Biochemist: The target is acyl-CoA/acyl-ACP dehydrogenase from Stappia taiwanensis: MASGLIENMLEKSMQRVESRKAFRRPLADYQYVQGRMSDMKIASVVCRLMTYAGLEKLAANTEDASIVCSVGKFLAGEKLLEAAEHLVQLHGHLGFMNNHLSRQLRDAVGMRIAGGTSDIQRINIFNQMRHQHHLNANAAPVHMAAAE

The starting minibinder is: MSLFSKSESKELLKLIKKELKVLKKKKKNGDDPEEIENQISFLKDAIDLIEPGNSEEYRELKKKIFQ

Every structure and binding outcome we discuss is predicted rather than measured.

The first round makes E57→D and Y58→R in the binder. Does that at least match the starting design?

Structural biologist: Yes, it is predicted to match it, and the start stays our reference. In helix 3, the shorter D57 loses the salt bridge to target R112. Y58 lies against target L5 and hydrogen-bonds to N8, whereas R58 puts positive charge near R112. Both changes look unfavorable, so the contacts don't explain the tie.

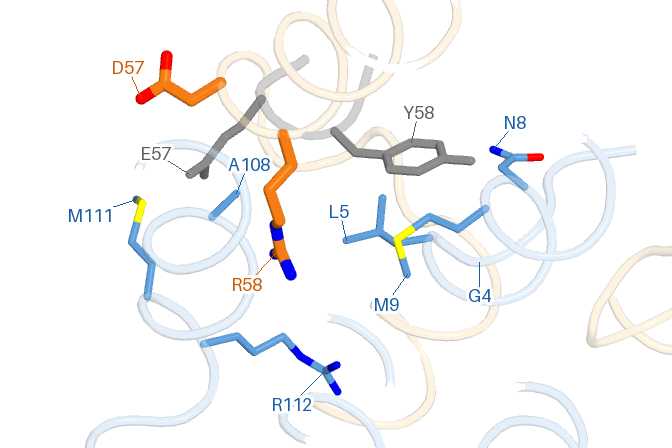
E57→D and Y58→R near target L5, N8 and R112, with old side chains gray, new ones orange and target residues blue. In every panel, a dashed line is a polar contact in that particular model; some don't hold up in repeat predictions, and the text doesn't count them.

Biochemist: Give me a call on E8→Q with E19→M: keep, cut or indifferent?

Structural biologist: Cut; predicted binding is far worse. In helix 1, E8 forms a salt bridge with target R48 and a hydrogen bond with Y52, while E19 rests against target A59. The variant has no reliable placement, so I can't tell which lost glutamate matters.

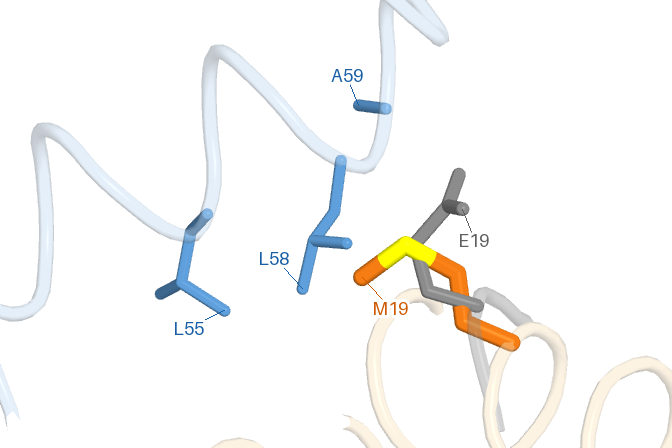
E19→M beside target L55, L58 and A59.

Biochemist: Do Q39→N and F66→Y leave binding better or worse?

Structural biologist: Neither; it looks about equal in the prediction, and we keep neither. N39, in helix 2, retains contact with target L58 and adds a hydrogen bond to S66. Y66, in helix 3, hydrogen-bonds to the backbone of target M9 but loses the phenylalanine's contacts with H91 and R16. Gains and losses may cancel.

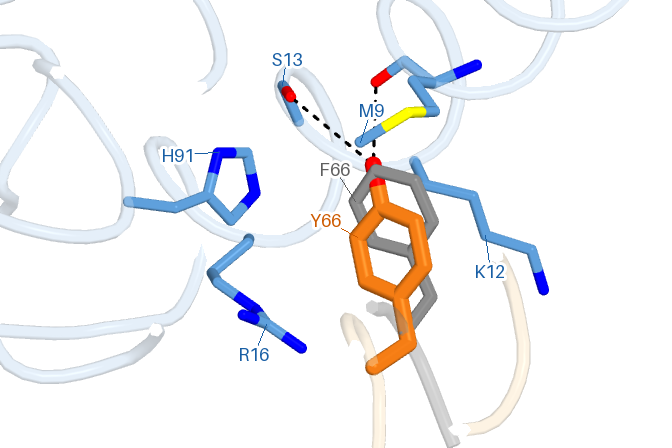
F66→Y among target M9, K12, R16 and H91.

Biochemist: Do E35→N, Q39→N and L61→I together improve the fit?

Structural biologist: Yes, predicted binding improves greatly, making this the best design so far. N35, in the loop before helix 2, stays against target S66 and gains a hydrogen bond to Q128. N39 again bonds to S66, and I61, in helix 3, touches target Q104 and L105 as leucine does. The binder also resettles: E8 releases target R48 and Y52, while binder S9 bonds to R48. The short amides may suit this polar patch, but no mutation earns the credit alone.

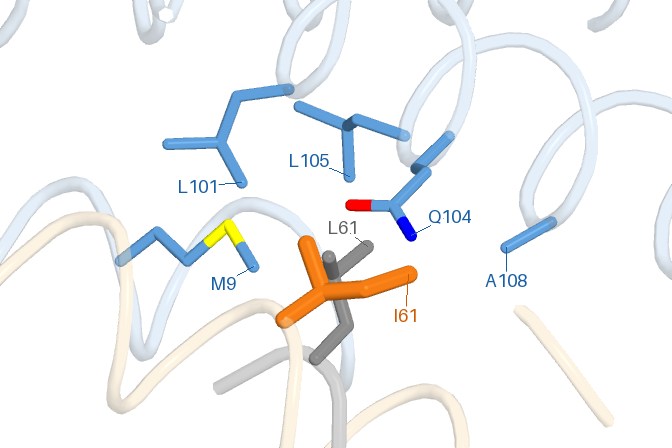
L61→I beside target L101, Q104 and L105.

Biochemist: Is a variant with N35→E, S41→E and K62→Y worse than the best design so far?

Structural biologist: Yes, it is predicted to be worse, so we drop it. E35 hydrogen-bonds to target S66 instead of Q128. In helix 2, S41 hydrogen-bonds to target K73, but E41 hardly reaches it despite the opposite charge. Y62, in helix 3, settles against target N8 and M9, where lysine makes little contact. Helix 1 also loses contacts with target T51 and A59, so the losses may outweigh that gain.

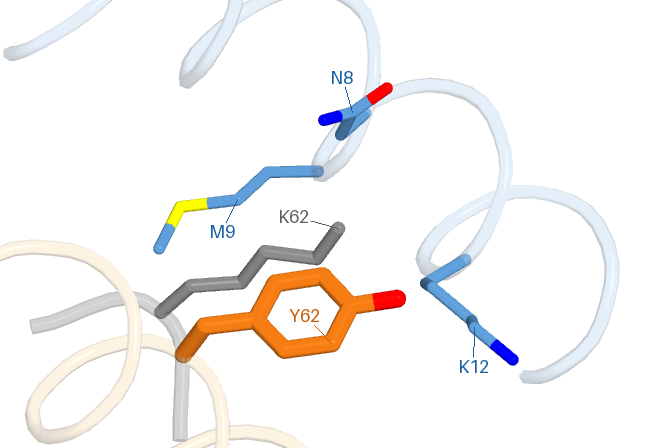
K62→Y near target N8, M9 and K12.

Biochemist: What happens when the binder carries D48→F?

Structural biologist: Predicted binding improves, and we carry it forward. The aspartate in helix 2 only grazes target R112 and I113, while phenylalanine lies against both and reaches L5. Since this is the only mutation, the gain is its own. The ring probably covers nonpolar surface, including the arginine's carbon chain, that a small charged group leaves unused.

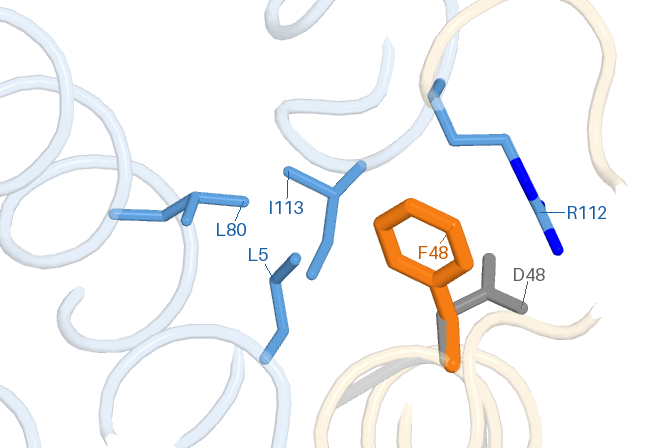
D48→F among target L5, L80, R112 and I113.

Biochemist: I need a binder at least as good as that. Does Y58→L with K62→Y clear the bar?

Structural biologist: Yes, it is predicted to surpass it, and both mutations stay. Binder L58 gives up the tyrosine's contacts with target L5 and N8, only brushing L105, A108 and V109. Y62 reaches target L87, where lysine has no lasting partner, and binder E8 regains its bond to target Y52. The smaller residue may let helix 3 settle differently, but the two effects aren't separated.

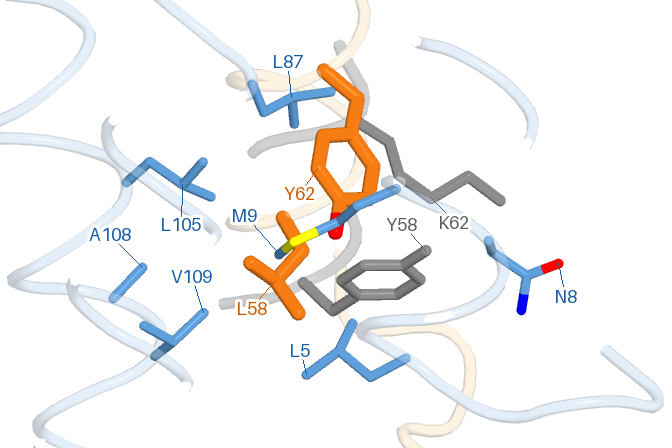
Y58→L and K62→Y near target L5, N8, L87 and V109.

Biochemist: Keep, cut or indifferent on E19→A with I61→L?

Structural biologist: Cut; modelled binding worsens. By now E19 stretches across target L55, L58 and A59, and alanine no longer reaches L55. L61 loses the isoleucine's hold on target Q104 and L105. The binder moves too, pulling its L3 away from target L49 and Y52. Either mutation could be responsible.

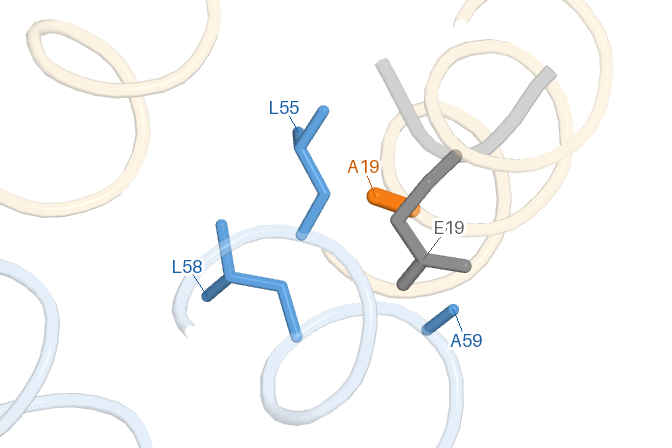
E19→A beside target L55, L58 and A59.

Biochemist: Tell me whether E8→N with I61→A is better or worse than the best design so far.

Structural biologist: Neither; predicted binding is about equal, so we keep the previous design. N8 loses the hydrogen bond to target Y52, while A61 still touches target Q104 and L105. That suggests neither this bond nor a bulky residue at 61 is essential here.

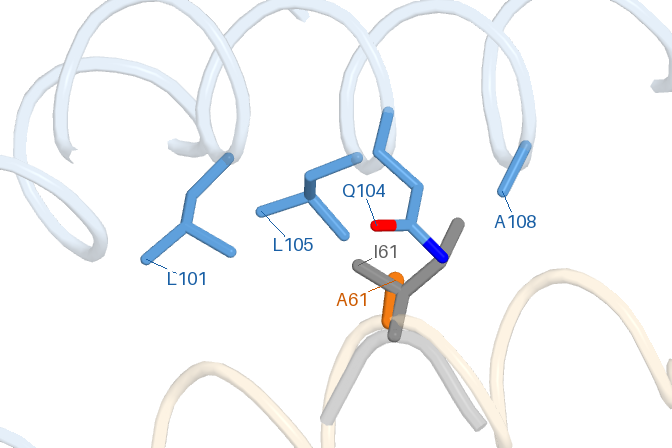
I61→A beside target Q104, L105 and A108.

Biochemist: Does S41→L improve complementarity?

Structural biologist: No, predicted binding is essentially unchanged, and serine stays. Leucine gives up the hydrogen bond to target K73 but lies along that lysine and reaches G115. Nonpolar contact seems to make up for the lost bond.

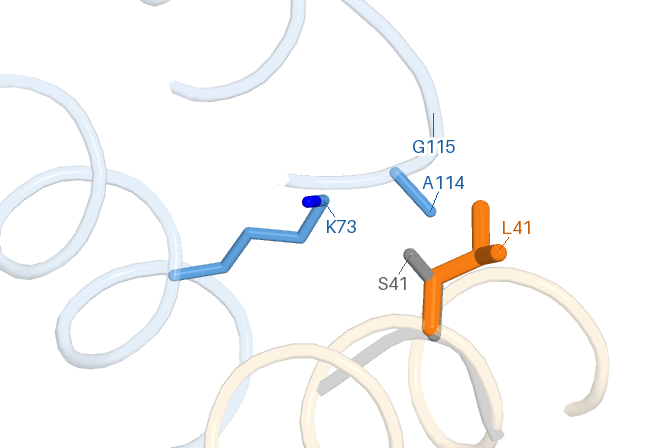
S41→L near target K73, A114 and G115.

Biochemist: Is the variant with E19→A and I50→L any worse?

Structural biologist: Yes, the prediction is worse, and we discard it. A19 again loses target L55. In helix 2, I50 only skims target G4 and R48, and leucine makes no lasting contact. Once more the binder moves and its L3 leaves target L49 and Y52. Seeing this in both E19→A variants points toward the alanine, though it never appears alone.

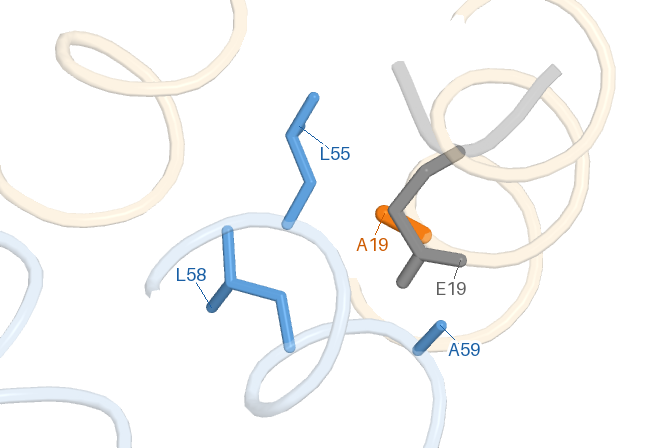
E19→A near target L55, L58 and A59.

Biochemist: What happens with F42→L, D45→E and L49→I?

Structural biologist: Predicted binding deteriorates sharply, with no trustworthy placement, so all three go. They sit on helix 2. F42 nestles among target M50, T51, G54, L58, C69, G72 and K73. D45 forms a salt bridge with K73 and bonds to the backbone of A114, while L49 touches target C47 and makes a backbone hydrogen bond with L5. These conservative swaps alter size, reach and branching, which a close fit may not tolerate, but I can't single one out.

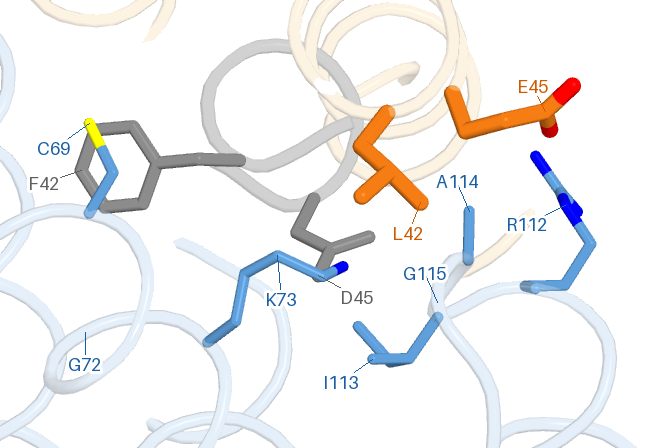
F42→L and D45→E, with the variant overlaid on the earlier design's pose, near target C69, G72, K73 and A114.

Biochemist: Does I16→P with K64→P at least match the best design so far?

Structural biologist: No, it is predicted to fall far short, and we drop it. I16, in helix 1, touches target T51. K64, in helix 3, rests against target L101 and hydrogen-bonds through its backbone to H93. The variant can't be placed with confidence. Proline lacks the backbone hydrogen a helix needs, so the fold itself may suffer.

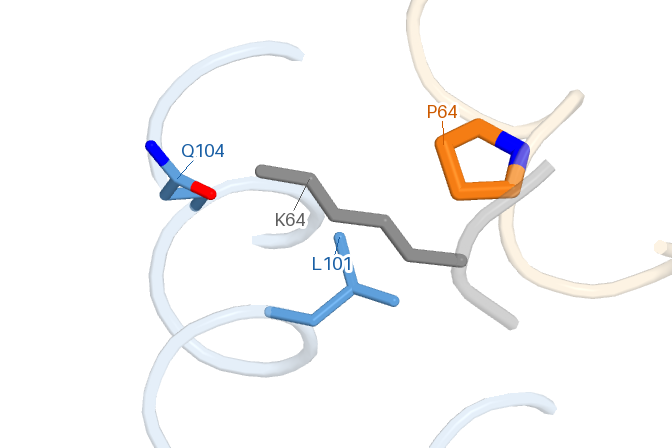
K64→P near target L101 and Q104.

Biochemist: What's your call on F4→V with L58→Y?

Structural biologist: Cut; computed binding worsens. F4, in the opening loop, spreads over target E7, S44, V45 and R48, while valine keeps only the backbone hydrogen bond to S3. Y58 picks up target L5 and V109. Losing the ring at 4 is a plausible cause, but restoring the tyrosine also undoes part of an earlier gain.

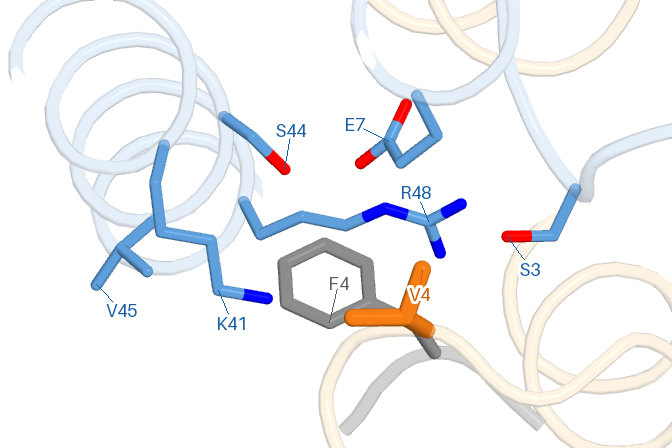
F4→V near target E7, S44, V45 and R48.

Biochemist: Does N39→K leave binding better or worse?

Structural biologist: Worse, by prediction, so asparagine stays. Lysine still touches target L58 and S66 but loses the hydrogen bond to S66, and helix 1 loses contacts with target T51 and A59. The short amide probably fits this spot better than a long charged chain.

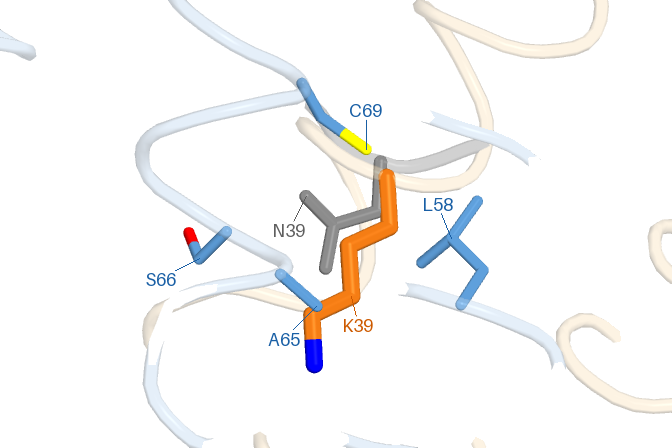
N39→K among target L58, A65, S66 and C69.

Biochemist: Does L15→E improve the fit?

Structural biologist: No, predicted binding stays level, and we keep leucine. Either residue in this helix 1 position only grazes target L55, which probably explains why charge is tolerated. Binder E8 loses its bond to target Y52, again without apparent cost.

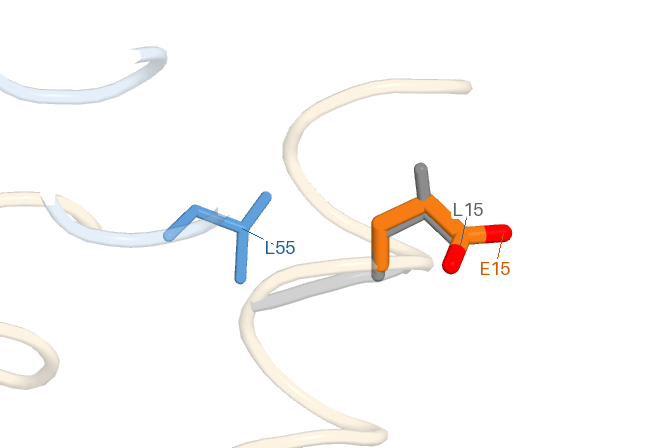
L15→E beside target L55.

Biochemist: Which design is best overall?

Structural biologist: The one carrying E35→N, Q39→N, D48→F, Y58→L, L61→I and K62→Y. It is predicted to bind far better than the start, with a confidently modelled interface.

Its sequence is: MSLFSKSESKELLKLIKKELKVLKKKKKNGDDPENIENNISFLKDAIFLIEPGNSEELREIYKKIFQ

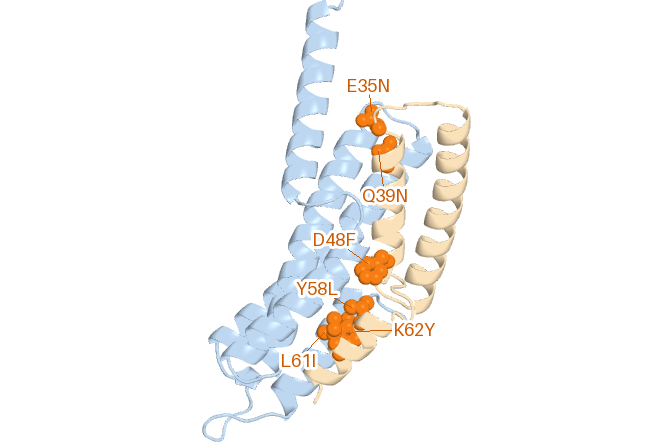
The final complex, with the target pale blue, the binder pale orange and side chains that differ from the start as orange spheres.

Biochemist: So what does this target want from a binder?

Structural biologist: The predictions favor a closely fitted helix 2. That means F42 in the hollow around target G54 and C69, D45 paired with target K73, and L49 against target C47, although those positions are only tested together. The clearest single-mutation evidence supports an aromatic ring at binder 48, covering target L5, R112 and I113, and asparagine over lysine at 39, bonding to target S66.

On either side, the favored design keeps F4 against target V45 and R48, and a side chain at 19 long enough to reach target L55. In helix 3 it pairs leucine at 58 with tyrosine at 62, beside target L87, and uses isoleucine at 61, where alanine also seems tolerated. Binder positions 15 and 41 accept the single swaps tried.

The predictions argue against prolines within the helices, changing 42, 45 and 49 together, and probably shrinking 4 or 19. They also caution against judging a mutation by one hydrogen bond, since several come and go while predicted binding holds level.